# Single-residue changes in a nanobody designed against a bacterial kinase-domain protein

The target was a bacterial protein annotated as containing a serine-threonine/tyrosine-protein kinase catalytic domain, and the sequence used may be only one domain of it. The site lay on a largely helical face and extended onto neighboring strands and loops. The binder was a nanobody (VHH).

Target sequence: MIVGKDTHPERKVYYWGALVLEVLSSSKEDHLNSFAVYENLKSNHDISAELFLLTLDWLYLVGAIDGEKGRIQKCF

Starting nanobody: EVQLVESGGGLVQPGGSLRLSCAASGFTVSNSLMAWFRQAPGKEREFVAESLMSGRLSYGASVVGRFTMSRDDSKNTVYLQMNSLRAEDTAVYYCAAMLSSPRVPRDIYWGQGTLVTVSS

The predicted pose of the binder on its target:
Amino acid sequence: MIVGKDTHPERKVYYWGALVLEVLSSSKEDHLNSFAVYENLKSNHDISAELFLLTLDWLYLVGAIDGEKGRIQKCF
Amino acid sequence: EVQLVESGGGLVQPGGSLRLSCAASGFTVSNSLMAWFRQAPGKEREFVAESLMSGRLSYGASVVGRFTMSRDDSKNTVYLQMNSLRAEDTAVYYCAAMLSSPRVPRDIYWGQGTLVTVSS
């Protein structure tokens, strides 16, 4: 459903990227690793693992997030 | 069928080293987020390390500088090199994968775990 029908993959990544950043902004947990972020998004939204992984790679690539001491954090 | 099989656990003295292996089948590790977690008796599961599809690595605060995660795509295997081991590193170590595959029923898979005991 998420790819190949109605939506360009880059547009979905942009959308989910904003949600990932929102989760990071609202969290104060010391153990917010990639699995924890995914579980949070999955519990509140119907994201696929494929889209999450693409989104995460994109956020790292553009410098919007970085991994510090096992935690994903915003770079801005 | 997706499987993750950990190996390399054992008894080691403080200050020692071990290398854990996680052999994957049913999917390609390079197309997945691979991670190591550990769980000591009576404690919650703790994040240890992860490797993104791009190869970017991230480590838990308790192990950064001592543990190194690596990936061998030709063997479809990930490793955890554990150096300068301490008693508090004693745990069952689990390999985990978050998959980007349309042919499997789950998003996340776990191995059976391998026990690491650090004791003099």
């Amino acid at each position: 459903m998420i790819v190949g029908k109605d939506t360009h993959p880059e547009r979905k990544v942009y959308y989910w990227g904003a949600l990932v950043l929102e989760v990071l902004s609202s969290s104060k947990e010391d153990h917010l690793n990639s699995f924890a972020v995914y579980e949070n998004l999955k519990s509140n939204h119907d994201i696929s693992a494929e889209l999450f992984l693409l989104t995460l790679d994109w956020l790292y690539l553009v410098g919007a997030i970085d991994g510090e001491k096992g935690r994903i954090q915003k770079c801005f | 069928e997706v499987q993750l099989v950990e190996s390399g656990g054992g008894l080691v003295q403080p200050g020692g080293s071990l290398r854990l292996s996680c052999a994957a089948s049913g999917f390609t590790v390079s197309n997945s987020l691979m991670a190591w977690f550990r769980q000591a008796p009576g404690k919650e599961r703790e994040f240890v390390a992860e490797s993104l599809m791009s190869g970017r690595l991230s480590y838990g605060a308790s192990v950064v500088g001592r543990f190194t995660m690596s990936r061998d795509d030709s063997k479809n295997t990930v490793y955890l090199q554990m150096n300068s081991l301490r008693a508090e590193d004693t745990a069952v170590y689990y390999c985990a994968a978050m998959l980007s595959s349309p042919r499997v029923p789950r998003d996340i898979y776990w191995g059976q775990g391998t026990l690491v005991t650090v004791s003099s």

Residues are numbered sequentially along each chain, not by an antibody scheme. All structures and outcomes were predicted by computation, and none was measured.

In the starting model, the nanobody surrounded target Phe35 with residues from CDR1, CDR3 and the framework. CDR3 also reached target Tyr38 and Lys42, while CDR2 lay across Leu53, Leu56 and Tyr60 and met the loop at Gly70. Each candidate carried one change to the nanobody and was compared with the incumbent, the best design up to that point.

## 1. L33F

The CDR1 change L33F ranked worse than the starting design. Leu33 had packed against target Phe35 and Leu53, whereas the phenylalanine variant could not be placed on the target with confidence. A rigid aromatic ring may be too bulky for this hydrophobic spot, although no reliable model was available to show it.

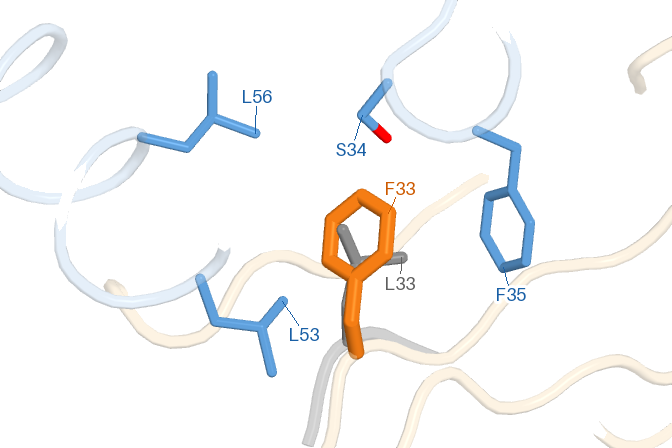
L33F near target Phe35 and Leu53, with the old side chain in gray, the new one in orange and target residues in blue. Here and below, any dashes link polar atoms that lie close in one sampled model; the discussion ignores those that don't recur across predictions.

## 2. R56Q

With R56Q in CDR2, the candidate ranked about level with the incumbent. Arginine and glutamine both rested against target Tyr60. Either can lay its aliphatic stem on an aromatic ring, so the positive charge appeared dispensable in this background. Arg56 was retained.

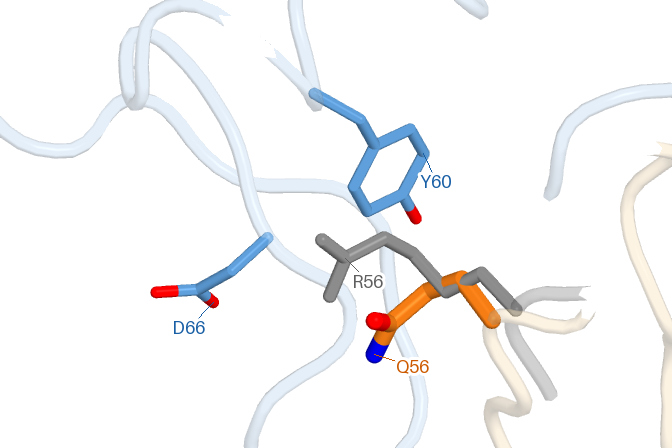
R56Q shown with target Tyr60 and Asp66.

## 3. L52G

L52G, also in CDR2, left the ranking essentially unchanged. Leu52 had lain against target Leu56 and Tyr60, and glycine made no consistent contact. Removing a hydrophobic side chain thus carried no evident cost, suggesting that leucine had contributed little despite touching the target. The starting design remained the incumbent.

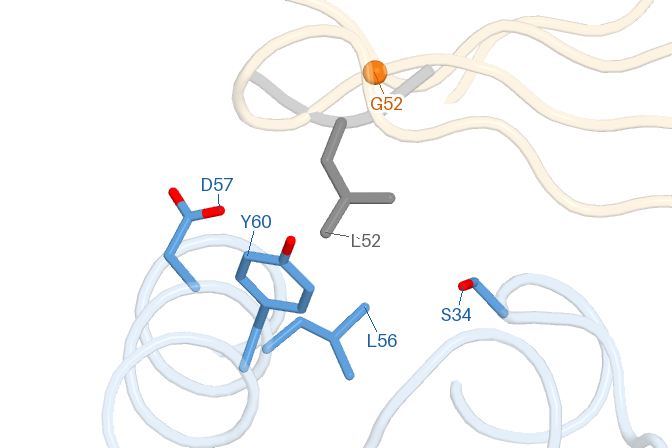
L52G beside target Leu56, Asp57 and Tyr60.

## 4. I108E

The CDR3 change I108E ranked about the same as the incumbent and was not kept. Ile108 had packed on target Phe35 and Tyr38. Glutamate held on to Phe35 but lost Tyr38 and brought its negative charge close to target Glu39. Elsewhere, binder Glu50 gained packing on target Asn33, and binder Ser100 on target Ala49, which may have offset the less suitable chemistry.

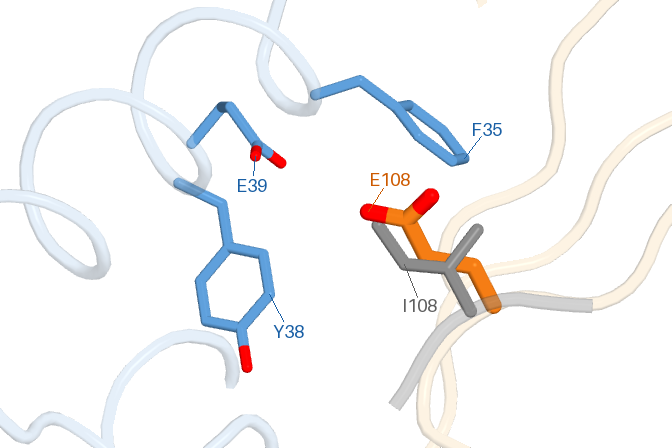
I108E with target Phe35, Tyr38 and Glu39.

## 5. L52I

L52I ranked better and became the incumbent. Isoleucine touched the same target residues as leucine, Leu56 and Tyr60, while binder Ser100 gained contact with target Ala49. These contacts alone did not explain the improvement. Because isoleucine branches at its β-carbon, it may have steadied this stretch of CDR2 or fitted the hydrophobic patch more closely.

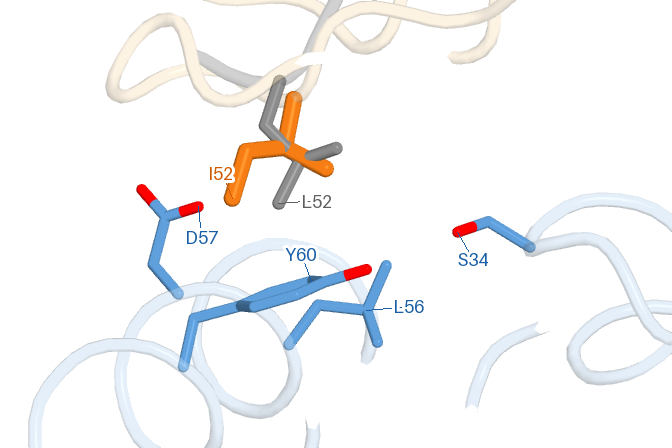
L52I next to target Leu56, Asp57 and Tyr60.

## 6. I52N

At the same position, I52N ranked worse, and Ile52 stayed. Asparagine lost the packing on target Leu56 and only grazed Tyr60. A polar amide is a poor partner for this nonpolar surface. Since glycine had matched leucine without any steady contact, the decline probably reflected the loss of isoleucine's particular advantage as well.

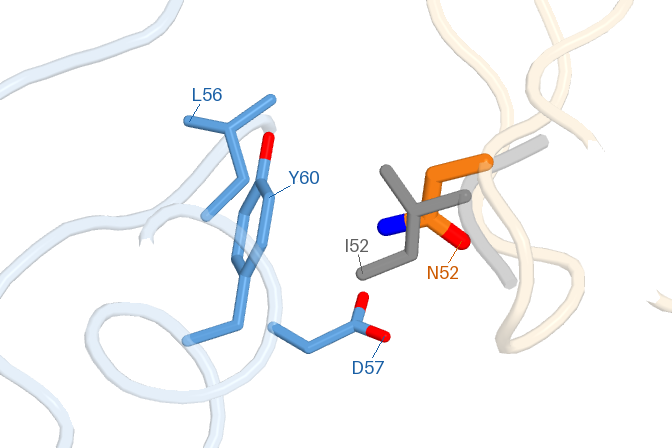
I52N alongside target Leu56, Asp57 and Tyr60.

## 7. N31T

N31T in CDR1 made no appreciable difference to the ranking. Asparagine and threonine each just brushed target Leu53. The position lay at the rim of the interface, where exchanging one small polar residue for another would be expected to matter little. Asn31 was retained.

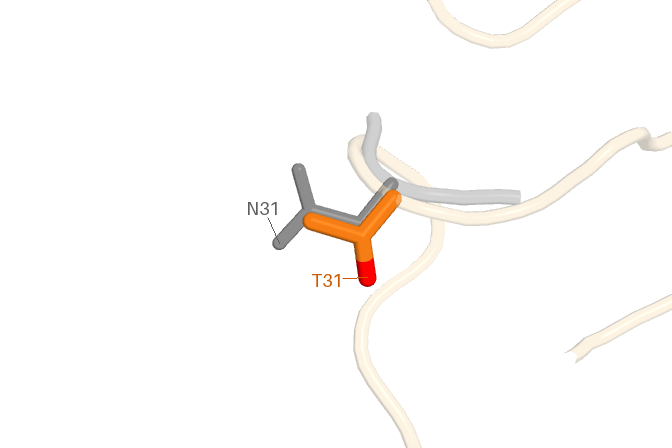
N31T, with no target residue near enough to be drawn.

## 8. S58N

The CDR2 candidate S58N ranked on a par with the incumbent and was not adopted. Ser58 had made only glancing contact with target Tyr60 and Gly67. Asparagine packed on Gly67 and Gly70 and hydrogen-bonded to the backbone of Glu68 and Gly70. Binder Phe47 also reached target Gly70, while binder Ser100 lost target Ala49. The new hydrogen bonds may have done little more than replace bonds to water.

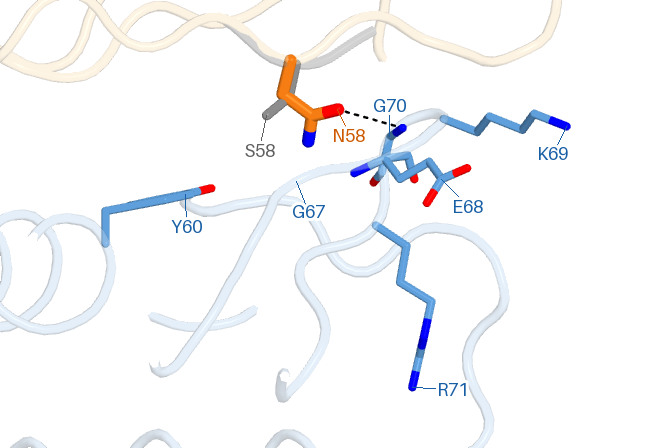
S58N beside target Tyr60 and the segment from Gly67 to Arg71.

## 9. M98I

M98I in CDR3 ranked better and was carried forward with Ile52. Met98 had packed on target Phe35, Tyr38, Phe52 and Leu53, and isoleucine kept all but Phe52. Elsewhere, binder Trp110 gained contact with target Phe35, binder Phe47 reached target Gly70, and the backbone of binder Ser54 formed a hydrogen bond to target Asp57. Binder Glu50 lost its packing and its hydrogen bond to the backbone at target Ser34. A shorter, less flexible hydrophobic side chain may have let the nanobody settle more favorably across the site.

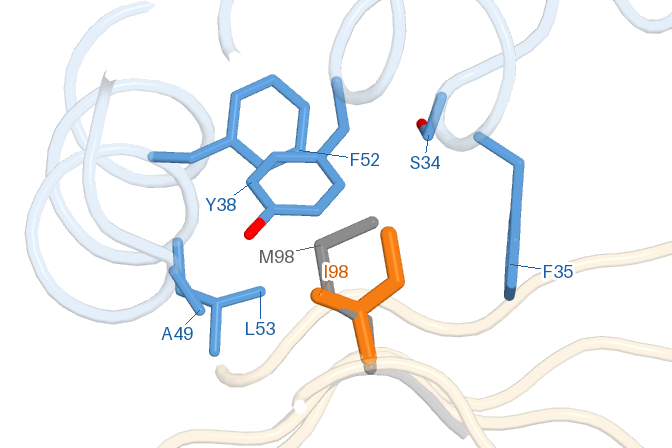
M98I among target Phe35, Tyr38, Phe52 and Leu53.

## 10. L33P

L33P ranked far worse and was discarded. Proline still touched target Leu53 but no longer Phe35. Binder Glu50 recovered its contacts with target Ser34, but binder Phe47, Ile52 and Met53 lost their packing on target Gly70, Asp57 and Leu54, respectively. Proline has a short reach and no backbone NH, so it may have both left a gap and distorted the end of CDR1. Together with L33F, this suggested a close fit for leucine.

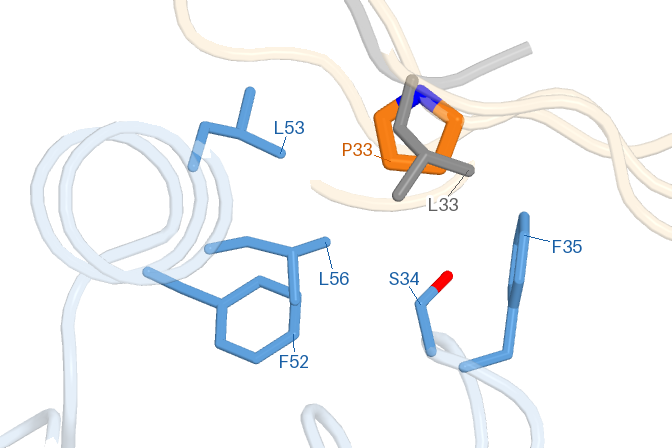
L33P near target Phe35, Leu53 and Leu56.

## 11. S54A

In CDR2, S54A ranked worse than the incumbent. The backbone of Ser54 had hydrogen-bonded to target Asp57, which alanine scarcely touched. Binder Ile52 also lost contact with Asp57, and binder Met53 with target Leu54. Alanine has the same backbone groups as serine, so the hydroxyl probably helped indirectly by holding the loop in position. Ser54 was kept.

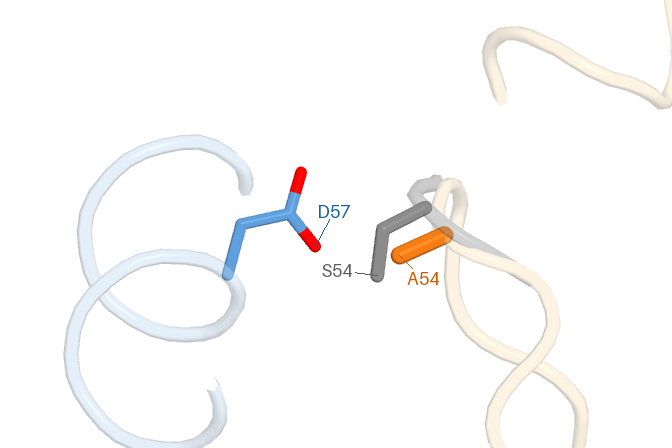
S54A opposite target Asp57.

## 12. A97W

The ranking was far worse for A97W in CDR3. Ala97 had been in only marginal contact with target Phe35, and the tryptophan variant yielded no reliable model of the complex. There may have been no room for an indole ring at the base of the loop, between Ala96 and Ile98, which both packed on the target. Alanine remained in place.

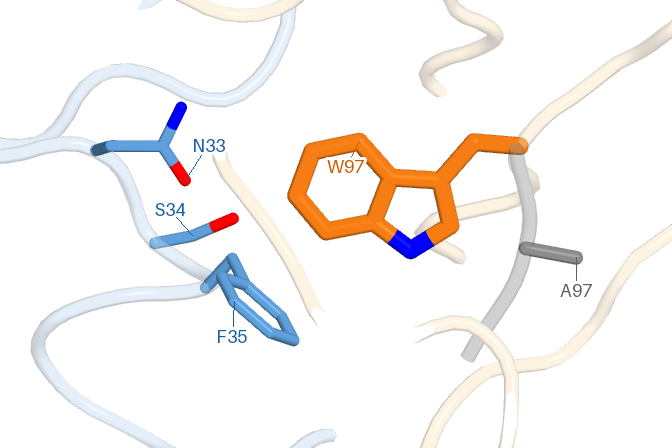
A97W near target Asn33, Ser34 and Phe35.

## 13. I108L

I108L ranked much like the incumbent and was not retained. Ile108 now packed on target Phe35, Tyr38 and Glu39, and leucine did the same, although binder Phe47 lost contact with target Gly70. As glutamate had also been tolerated, this position appeared fairly insensitive to side-chain chemistry.

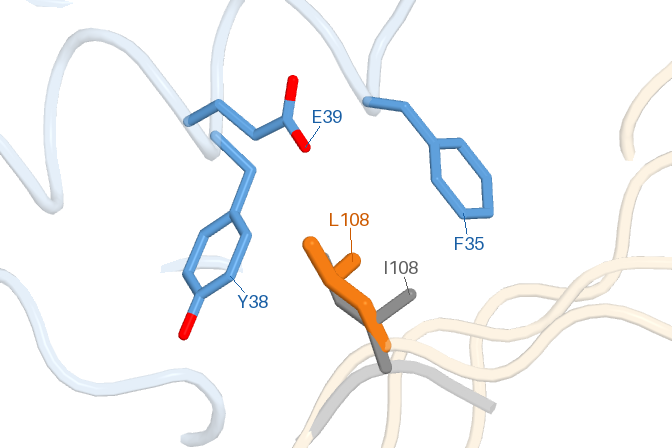
I108L against target Phe35, Tyr38 and Glu39.

## 14. Y59H

Y59H in CDR2 ranked neither better nor worse. Both residues formed a main-chain hydrogen bond with the backbone of target Gly70. That interaction does not involve the side chain, which probably explains why the rings were interchangeable. Tyr59 stayed.

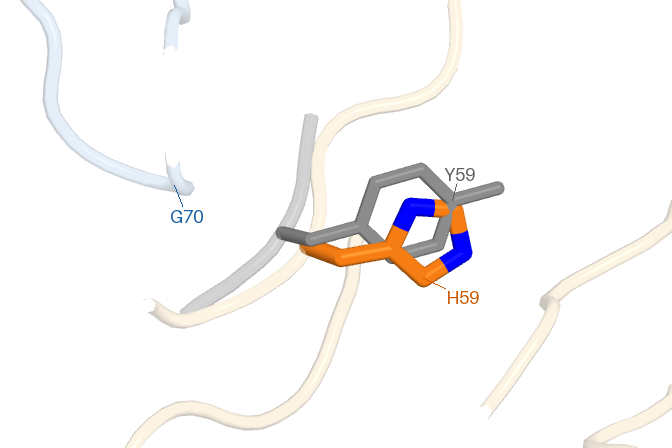
Y59H next to target Gly70.

## 15. S58L

S58L ranked better, joining Ile52 and Ile98 in a new incumbent. Serine had packed only on target Gly67, whereas leucine spread across Asn33, Gly67, Glu68, Gly70 and Arg71. Binder Glu50 regained its packing and its hydrogen bond to the backbone at target Ser34, while binder Trp110 lost target Phe35. Glycines and the stems of charged residues can offer a useful packing surface. Given the neutral result with asparagine, covering this surface with a nonpolar group appeared more valuable than hydrogen-bonding to it.

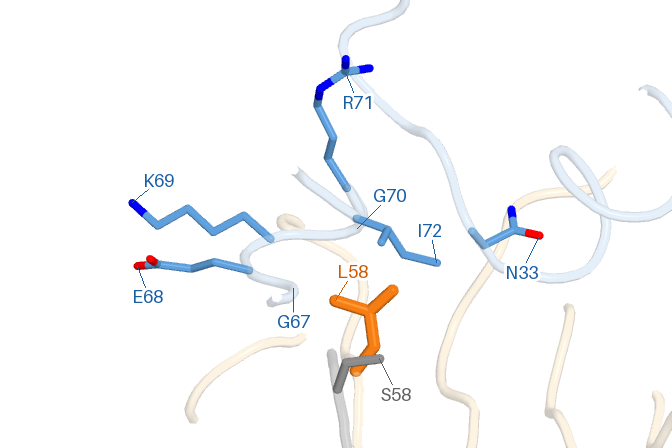
S58L with target Asn33 and the segment from Gly67 to Ile72.

## 16. S54H

S54H ranked worse and was set aside. Histidine formed its own hydrogen bond to target Asp57 in place of the one from the serine backbone, and binder Ile108 gained packing on target Glu39. However, binder Ile52 lost contact with Asp57, and binder Met53 lost both its packing on target Leu54 and its backbone hydrogen bond to Asp57. As with alanine, the neighboring contacts loosened, suggesting that serine supported the arrangement of the whole CDR2 tip.

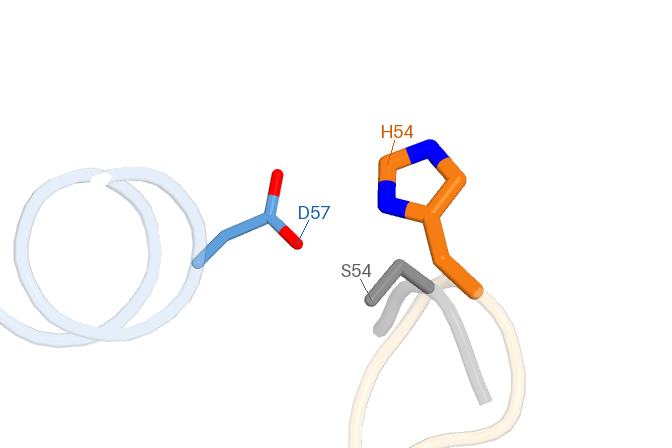
S54H facing target Asp57.

## 17. I52V

With I52V the ranking held about steady, so Ile52 was retained. Valine kept the packing on target Leu56 and Tyr60 but did not reach Asp57. Binder Ser54 gained a hydrogen bond to Asp57 as binder Met53 lost its backbone bond to that residue. Valine shares isoleucine's β-branch, which supported the inference that branching mattered more than length here.

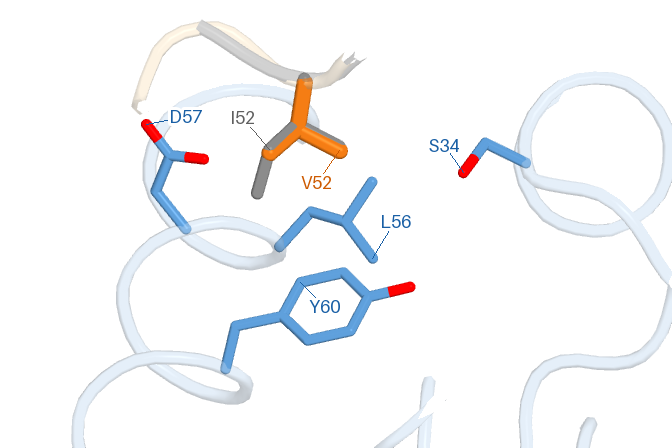
I52V near target Leu56, Asp57 and Tyr60.

## The final design

The best design overall was candidate 15, which combined L52I, M98I and S58L. It ranked far better than the starting nanobody, and its interface was predicted with confidence.

Final nanobody: EVQLVESGGGLVQPGGSLRLSCAASGFTVSNSLMAWFRQAPGKEREFVAESIMSGRLLYGASVVGRFTMSRDDSKNTVYLQMNSLRAEDTAVYYCAAILSSPRVPRDIYWGQGTLVTVSS

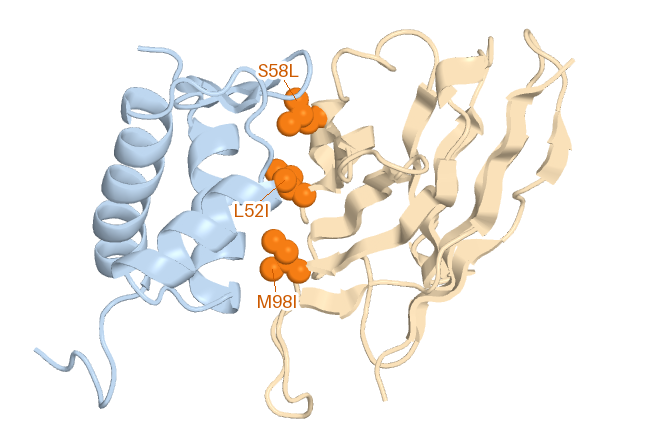
The final complex, with the target in pale blue, the nanobody in pale orange and the side chains that differ from the start as orange spheres.

## What the predictions favor at this site

The predictions favor closely fitted hydrophobic side chains around target Phe35, Tyr38 and Leu53. Binder Leu33 and Ile98 supplied these, with Ala35, Phe37, Ala96 and Ile108 completing the enclosure of Phe35. Leucine was preferred to phenylalanine or proline at binder position 33, and isoleucine to methionine at 98. Beside this core, binder Asp107 hydrogen-bonded to target Tyr38 and formed a salt bridge with Lys42, and binder Glu50 hydrogen-bonded to target Ser34, though neither was varied.

In CDR2, the models favor a β-branched hydrophobic residue at position 52, facing target Leu56 and Tyr60, and leucine at 58, covering the target's Gly67 to Arg71 segment. Serine was preferred at binder position 54, where its backbone and that of Met53 bonded to target Asp57. Binder positions 31, 56, 59 and 108 tolerated the replacements tried, without benefit.

The predictions argue against an aromatic ring or proline at binder position 33, a bulky residue at 97, asparagine at 52, and alanine or histidine at 54. Added hydrogen bonds did not by themselves improve the ranking, and every change that did placed a branched aliphatic side chain against the target.